# Design review: a minibinder against a bacterial IS5/IS1182 family transposase

Target, an IS5/IS1182 family transposase: MKAFKRYRDYGFFDQDIRLTKLSKLGDPLEKLNQGVDFELFRKVLENGFEKVAKGKGGRRPFDYVMMFKILILQRYYNLSDDQIEYQIKDRMSFMRFLNLTISDDIPDSKTVWNFREQMVNLELVDLVFDLFFKRIRTFRTCCK

Starting binder: MSLEEEVEEVVERVIEVAREVFEEFGDEQLTIGLVLLRFFLEFMYFYGSPEKFRENLRASREILEEVRQ

Here is the predicted structure of the unmutated complex.
């Protein structure tokens, strides 16, 4: 497994704790949802995955935007595929971020892994990033 | 300079600019966008194509310069 030297190489991920100063603004996951409309990514994800899903038969996929947000949670909290499965079941803030209720199915670690591998194989990572770049440029400050 | 060193440099810069935007301008939305840019850069380094990632690093530097204007 290629961990991006997960925790040791970038003290910046320890800076997730330092983002607590932003938490005076409320729940940081809620702020992410409000600041970055993740539905922006839906069409790119759906179009990409529909190319492979169309030939595969009767599986019902999890919502693609929700699955992408799981990958964001993994990076934000530095969690393995097994850990994120457990944490979603255990934390109301994650369920709220993912728009899940207690009765909804939670993807298992294999499902998360497969989603990530398919995003890479379908070359969707760069497309999602391009959409994010366009969005962030609309956030311009009034810098003089 | 290695690709890993390049991404580390840009990520440090993103955090500096995010703090500046938050502390000097109080722009919540841009601050949160820059925080997410940091996570996207890691995602791209790990899972994106190397050629496109270099282009994305260049674009990230450009965004950081634009934000400071």
């Amino acid at each position: 497994m290629k961990a991006f030297k997960r925790y040791r190489d970038y003290g910046f991920f320890d800076q997730d704790i330092r983002l607590t100063k932003l938490s005076k603004l409320g729940d940081p996951l809620e702020k992410l949802n409000q600041g970055v409309d993740f539905e922006l990514f839906r069409k790119v994800l759906e179009n990409g995955f529909e190319k492979v899903a169309k030939g595969k038969g009767g599986r019902r996929p999890f919502d693609y935007v929700m699955m992408f947000k799981i990958l964001i949670l993994q990076r934000y909290y530095n969690l393995s595929d097994d850990q994120i499965e457990y944490q979603i079941k255990d934390r109301m803030s994650f369920m709220r971020f993912l728009n899940l209720t207690i009765s909804d199915d939670i993807p298992d670690s294999k499902t998360v892994w497969n989603f990530r591998e398919q995003m890479v194989n379908l070359e969707l990572v760069d497309l999602v990033f391009d959409l994010f770049f366009k969005r962030i440029r609309t956030f311009r400050t009034c810098c003089k | 300079m290695s690709l890993e060193e390049e991404v580390e440099e840009v990520v440090e810069r993103v955090i500096e600019v995010a703090r500046e935007v938050f502390e000097e301008f109080g722009d919540e939305q841009l601050t949160i966008g820059l925080v997410l840019l940091r996570f996207f850069l890691e995602f791209m380094y790990f899972y994106g194509s190397p050629e496109k990632f270099r282009e994305n690093l260049r674009a990230s530097r450009e965004i950081l310069e634009e934000v400071r204007q």

None of these binders was made or tested, so all structures and effects on binding are predictions.

## Step 1: R19V

Arg19, in the binder's first helix, only grazed the target's Arg18. Replacing it with valine left predicted affinity about the same. Val19 packed against the target's Leu22, but that small hydrophobic contact brought no evident advantage, and the starting design remained the baseline.

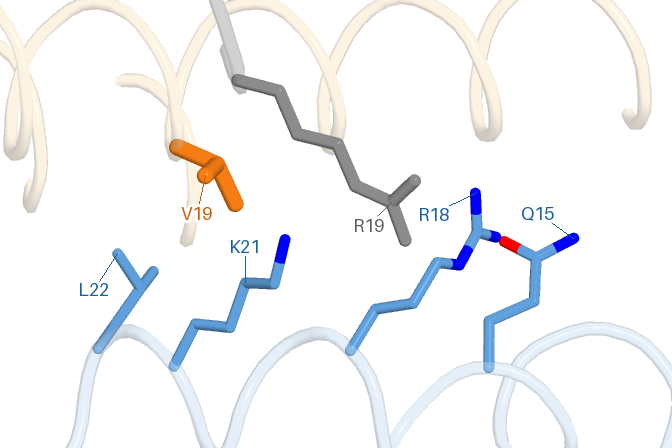
R19V with the old side chain in gray, the new one in orange, and target residues including Arg18 and Leu22 in blue. In every panel, a dashed line is a polar contact in that particular model; only those that persist from model to model count as bonds in the text.

## Step 2: L36K

Leu36, in the binder's second helix, lay against the target's Leu32, Val36, Phe38 and Phe132. With lysine there, computed binding went down sharply, and the change was dropped. The variant could not be placed reliably on the target, probably because burying a charge among nonpolar side chains is costly.

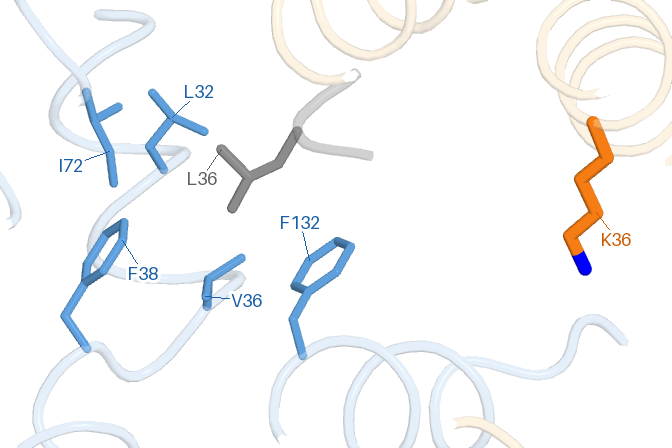
L36K, laid onto the baseline pose, with target Leu32, Val36, Phe38, Ile72 and Phe132.

## Step 3: F40W

One turn along, the binder's Phe40 touched the target's Phe68, Val128, Phe129 and Phe132. The tryptophan variant ranked worse and was set aside. Trp40 held the other contacts but lost Phe132, while several peripheral interactions rearranged. The larger ring may have fitted this hydrophobic pocket less well.

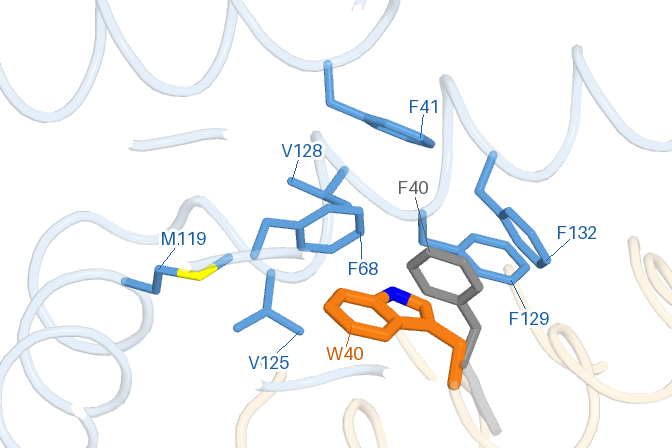
F40W among target residues including Phe68, Val128, Phe129 and Phe132.

## Step 4: E42W

Glu42, also in the binder's second helix, packed against the target's Phe4 and formed a salt bridge with its Arg75. Changing it to tryptophan increased predicted affinity, and this variant became the baseline.

Trp42 itself made no persistent contact with the target. Elsewhere, binder Phe43 gained target Met119, binder Tyr47 gained target Val125, and the backbone of binder Ser49 hydrogen-bonded to target Asp126. Some contacts disappeared, including the salt bridge from binder Glu62 to target Arg137. The benefit may have been indirect, through a reseating of the helix, but the contacts did not settle the cause.

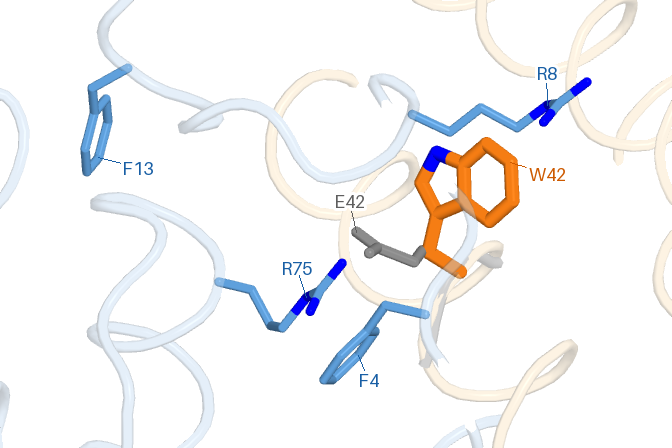
E42W with target Phe4, Arg8, Phe13 and Arg75.

## Step 5: L37T

The binder's Leu37 rested on the target's Phe129 and Phe132 in the baseline. Threonine at this position had a strongly negative predicted effect and was not kept. No dependable binding pose emerged. Threonine is shorter, more polar and less favorable in a helix, so it probably covered those aromatic rings poorly.

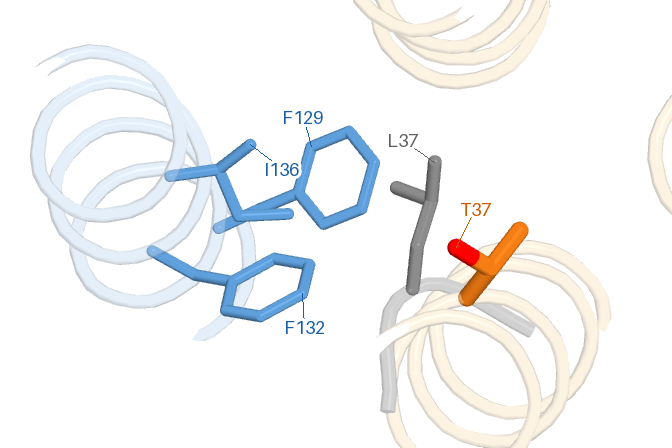
L37T beside target Phe129, Phe132 and Ile136.

## Step 6: M44Y

Tyrosine replaced the binder's Met44, which had packed against the target's Val125, Asp126 and Phe129. Predicted affinity was much lower, so methionine stayed.

Tyr44 retained those partners and even added a hydrogen bond to Asp126, while binder Phe43 lost target Met119. The contacts hardly explained so large a fall, though a rigid ring may have been awkward where flexible methionine had fitted.

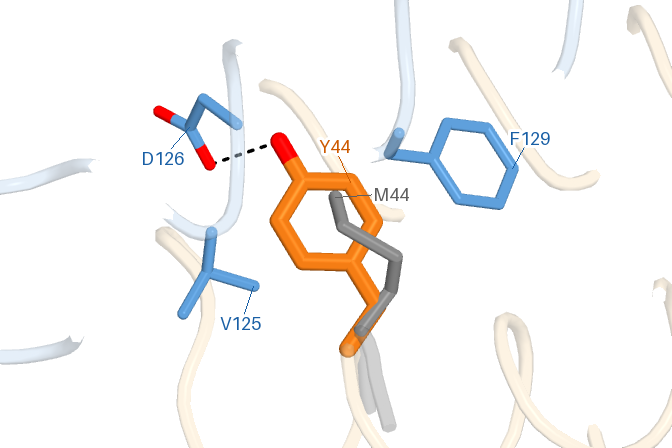
M44Y against target Val125, Asp126 and Phe129.

## Step 7: L30R

Near the start of the binder's second helix, Leu30 touched the target's Phe139 and Arg140. Computed binding went down when it became arginine, and the baseline was retained. Arg30 still reached Phe139 but no longer Arg140, plausibly because the positive charges repelled each other. A new contact between binder Phe39 and target Tyr76 did not compensate.

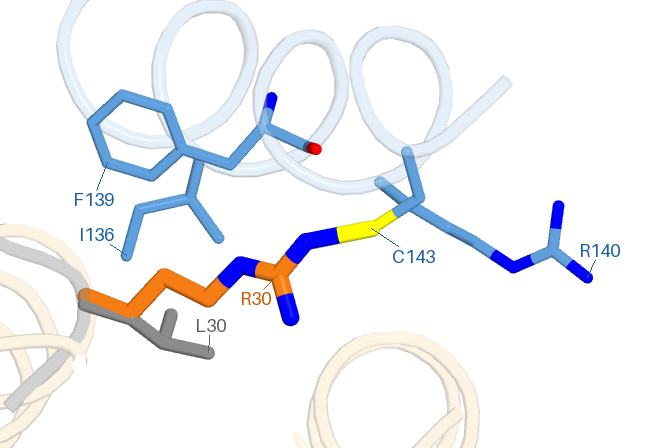
L30R near target Ile136, Phe139, Arg140 and Cys143.

## Step 8: E8G

Glu8, in the binder's first helix, had no stable target contact in the baseline. The glycine variant ranked about level and was not adopted. Gly8 made no contact either, although binder Ile15 picked up target Asp16 and binder Phe39 picked up target Tyr76. The glutamate side chain appeared dispensable.

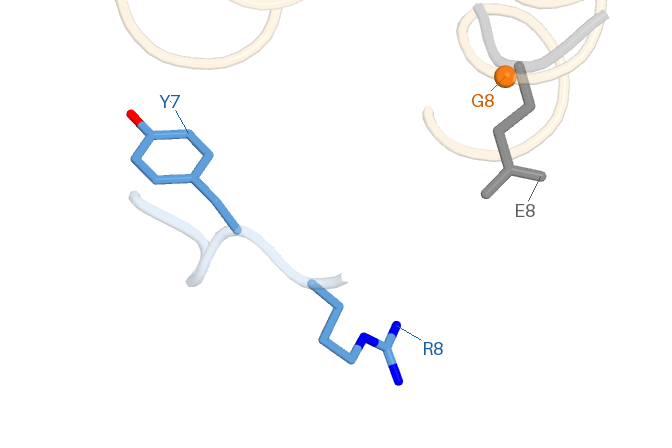
E8G with target Tyr7 and Arg8.

## Step 9: L37N

This change put asparagine in place of the binder's Leu37, the partner of target Phe129 and Phe132. Predicted affinity decreased steeply, and leucine was kept. As with threonine, the binder's placement was uncertain. Asparagine is close to leucine in size, so the two results together suggested a need for hydrophobic character, although both replacements also favor helices less.

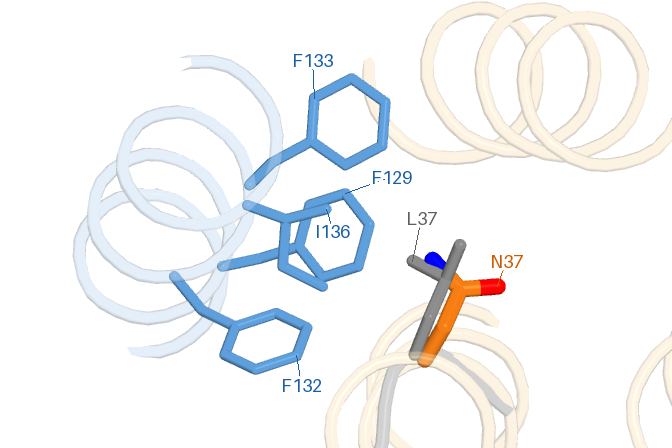
L37N beside target Phe129, Phe132, Phe133 and Ile136.

## Step 10: F40L

In the current baseline, the binder's Phe40 contacted the target's Phe41, Phe68, Val128, Phe129 and Phe132. Leucine in its place ranked far worse and was discarded.

Leu40 reached only Phe129 and Phe132. Binder Arg38 also lost its salt bridge to target Asp16, while the first helix gained contacts with target Arg18. Hydrophobicity alone seemed insufficient, as the smaller side chain probably left part of the pocket empty.

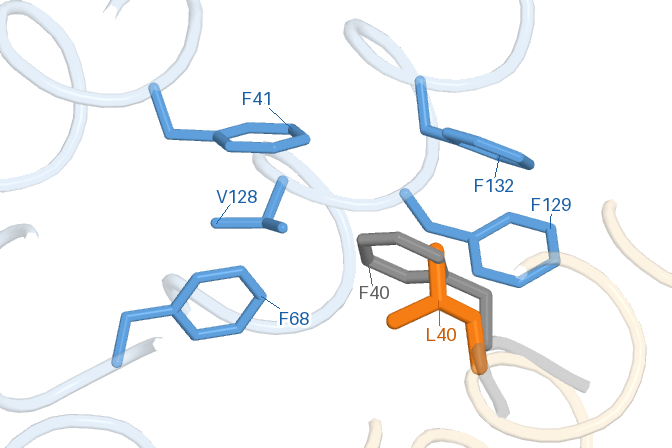
F40L among target Phe41, Phe68, Val128, Phe129 and Phe132.

## Step 11: A59S

Ala59, in the binder's third helix, sat against the target's Phe133 and was changed to serine. The predicted effect was large and negative, leaving the baseline in place.

Ser59 still touched Phe133, but the binder shifted on the target. Binder Leu30 lost target Arg140, and binder Phe43 lost target Phe68. A hydroxyl may have been hard to accommodate in a close nonpolar contact, with consequences well beyond this position.

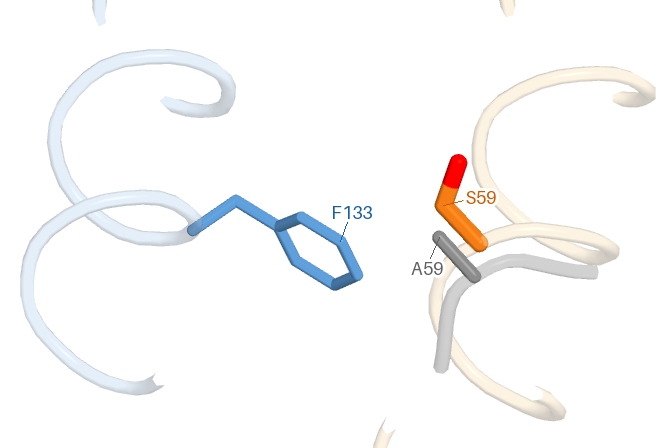
A59S facing target Phe133.

## Step 12: F40V

Valine was substituted for the binder's Phe40, whose ring spanned target Phe41, Phe68, Val128, Phe129 and Phe132. Computed binding went down markedly, and the change was not carried forward.

Val40 touched only Phe129, and binder Leu36 lost target Phe38. Taken with the leucine and tryptophan results, this suggested a pocket matched to phenylalanine, with the smaller aliphatic side chains costing more than the oversized ring.

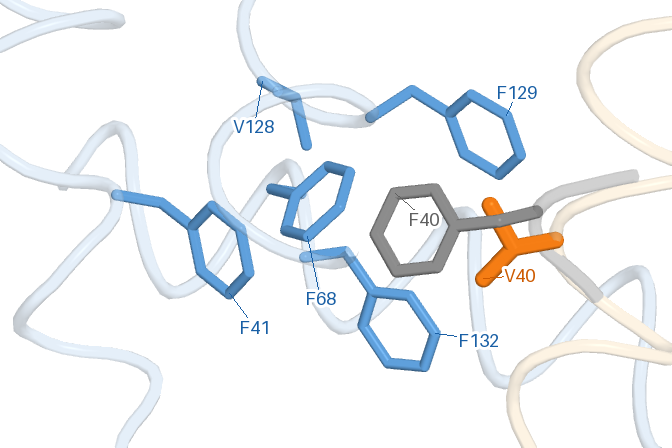
F40V with target Phe41, Phe68, Val128, Phe129 and Phe132.

## Step 13: I63F

Ile63, in the binder's third helix, packed against the target's Phe133 and Arg137. With phenylalanine there, predicted affinity was higher, and I63F joined E42W in the baseline.

Phe63 kept both partners and added target Ile136. The larger ring probably covered more of this helix's nonpolar surface. Farther away, binder Ile15 and Arg38 gained packing against target Asp16, while binder Leu30 lost target Arg140.

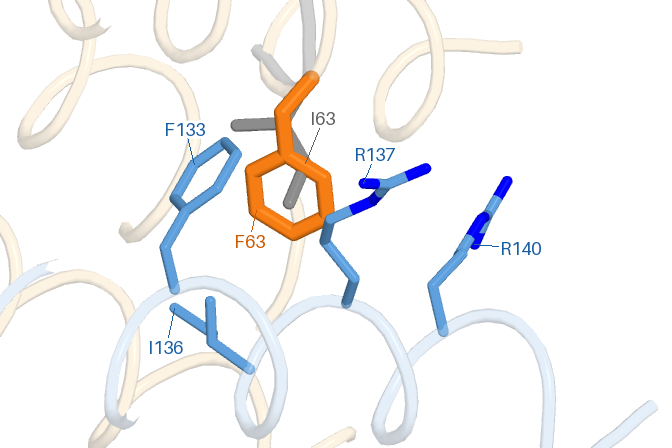
I63F against target Phe133, Ile136, Arg137 and Arg140.

## Step 14: F43T

The binder's Phe43, in the second helix, lay among the target's Phe68, Leu71, Met119 and Val125. Its threonine variant ranked much worse and went no further. Thr43 barely reached Val125, and contacts were lost as far away as binder Ile15 and Arg19. A small polar residue apparently could not fill the hydrophobic space the ring had occupied.

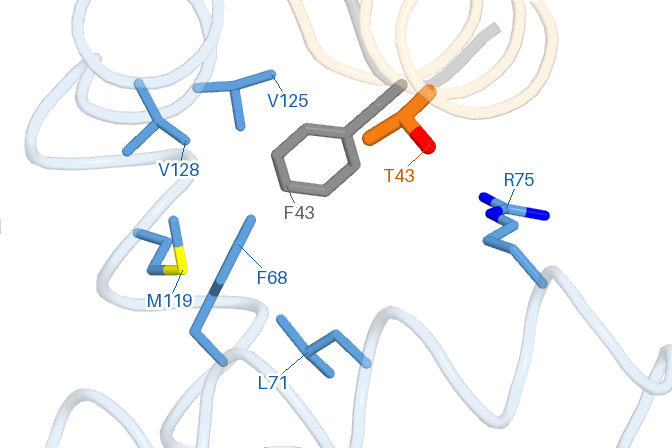
F43T among target residues including Phe68, Leu71, Met119 and Val125.

## Step 15: E8V

The binder's Glu8, still without a consistent target partner, was changed to valine. Computed binding held roughly steady, and the baseline stood. Val8 found no partner either, and binder Phe46 lost target Tyr7 at no evident cost. Like the glycine result, this suggested that position 8 contributed little to the interface.

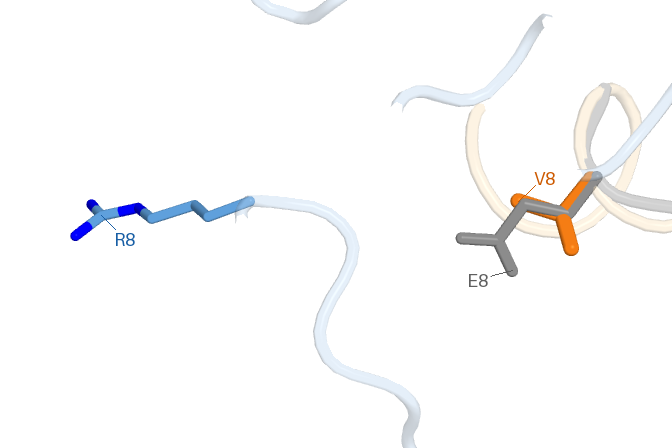
E8V with target Arg8.

## Step 16: E66D

Near the end of the binder's third helix, Glu66 only brushed the target's Arg140. Shortening it to aspartate had a neutral predicted effect, so glutamate remained. Asp66 had no lasting target contact, which suggested that the marginal interaction had been worth little.

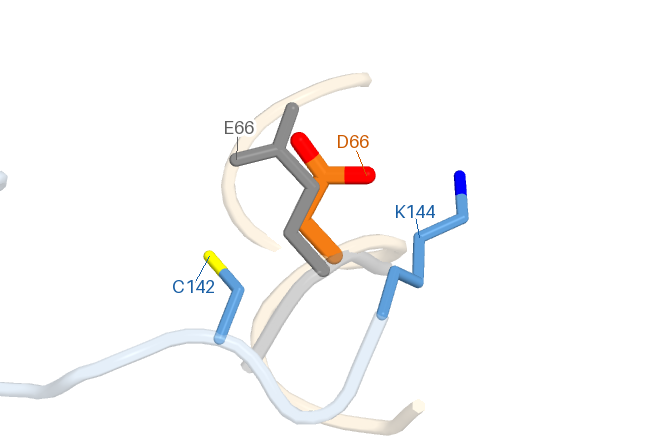
E66D with target Cys142 and Lys144.

## Step 17: V35M

Val35, in the binder's second helix, packed against the target's Phe13, and its backbone hydrogen-bonded to the target's Tyr76. Predicted affinity was essentially unchanged with methionine, which was not retained.

Met35 packed against target Leu22 instead, while binder Ile15 and Arg38 lost packing with target Asp16. The longer side chain seemed to exchange one set of contacts for another of similar value.

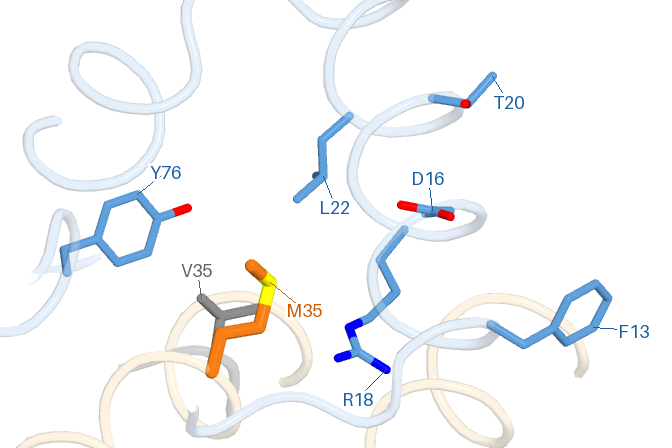
V35M near target residues including Phe13, Leu22 and Tyr76.

## Step 18: A18T

Threonine replaced Ala18, a residue of the binder's first helix in slight contact with the target's Thr20. The variant ranked about the same, and the baseline was unchanged.

Thr18 made no steady contact. Binder Glu4 and Glu8 engaged target Tyr10, while binder Ile15 and Arg19 let go of target Leu19. The first helix appeared able to trade contacts with little consequence.

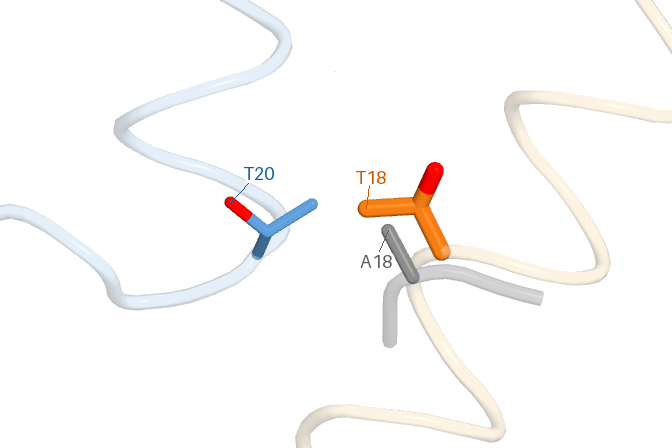
A18T beside target Thr20.

## Step 19: V67E

The binder's Val67, close to its C-terminus, lightly touched the target's Arg140. Glutamate there made no appreciable difference to computed binding and was not adopted. Despite their opposite charges, Glu67 formed no stable pair with Arg140, perhaps because this edge was exposed to solvent. Binder Phe46 also lost target Arg6 and Tyr7 without an evident penalty.

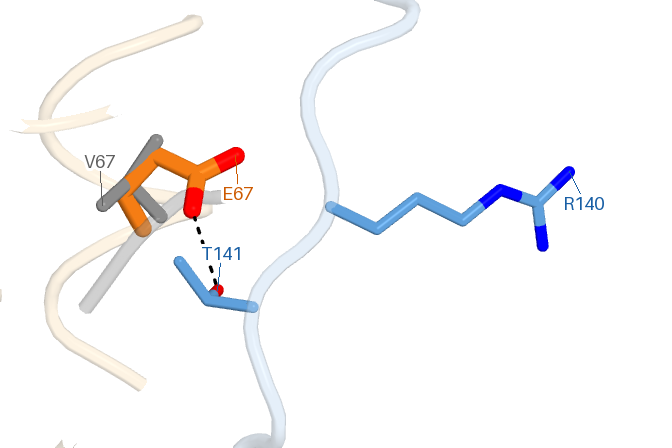
V67E near target Arg140 and Thr141.

## The resulting design

Best binder overall: MSLEEEVEEVVERVIEVAREVFEEFGDEQLTIGLVLLRFFLWFMYFYGSPEKFRENLRASREFLEEVRQ

This design carried E42W and I63F. It ranked far better than the starting binder, and its interface was predicted with confidence.

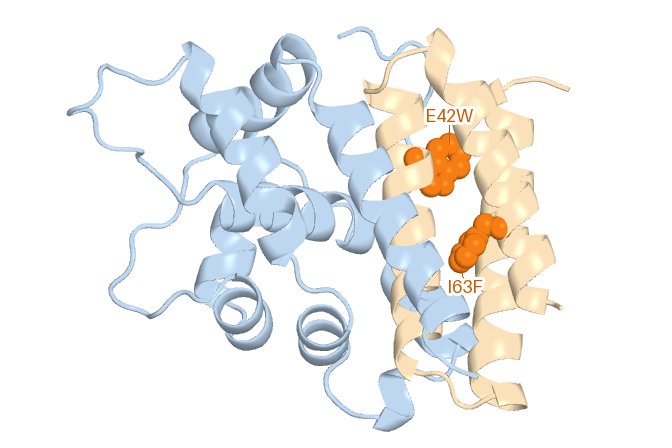
The whole final complex, with the target in pale blue, the binder in pale orange, and the side chains changed from the start as orange spheres.

## What the predictions favored for this target

The predictions favored a well-fitted hydrophobic face on the binder's second helix. Leucine suited position 36, against target Leu32, Val36, Phe38 and Phe132, and position 37, against target Phe129 and Phe132. Phenylalanine was the best residue tried at position 40, between target Phe41, Phe68, Val128, Phe129 and Phe132. It was also preferred at position 43, against target Phe68, Leu71, Met119 and Val125. Flexible methionine was favored over tyrosine at position 44.

On the binder's third helix, the predictions favored small, nonpolar alanine at position 59 against target Phe133, and a larger aromatic ring at position 63 that also reached target Ile136. Tryptophan was preferred to glutamate at binder position 42, although no steady contact of its own explained why.

The changes to avoid were polar or charged residues on these hydrophobic surfaces, a smaller or larger side chain at binder position 40, and arginine at binder position 30 beside target Arg140. Binder positions 8, 18, 19, 35, 66 and 67 tolerated the substitutions tried, without a predicted gain. Individual salt bridges and hydrogen bonds were a poor guide: computed binding rose when Glu42 was replaced despite its salt bridge, and fell when Tyr44 was introduced despite its hydrogen bond.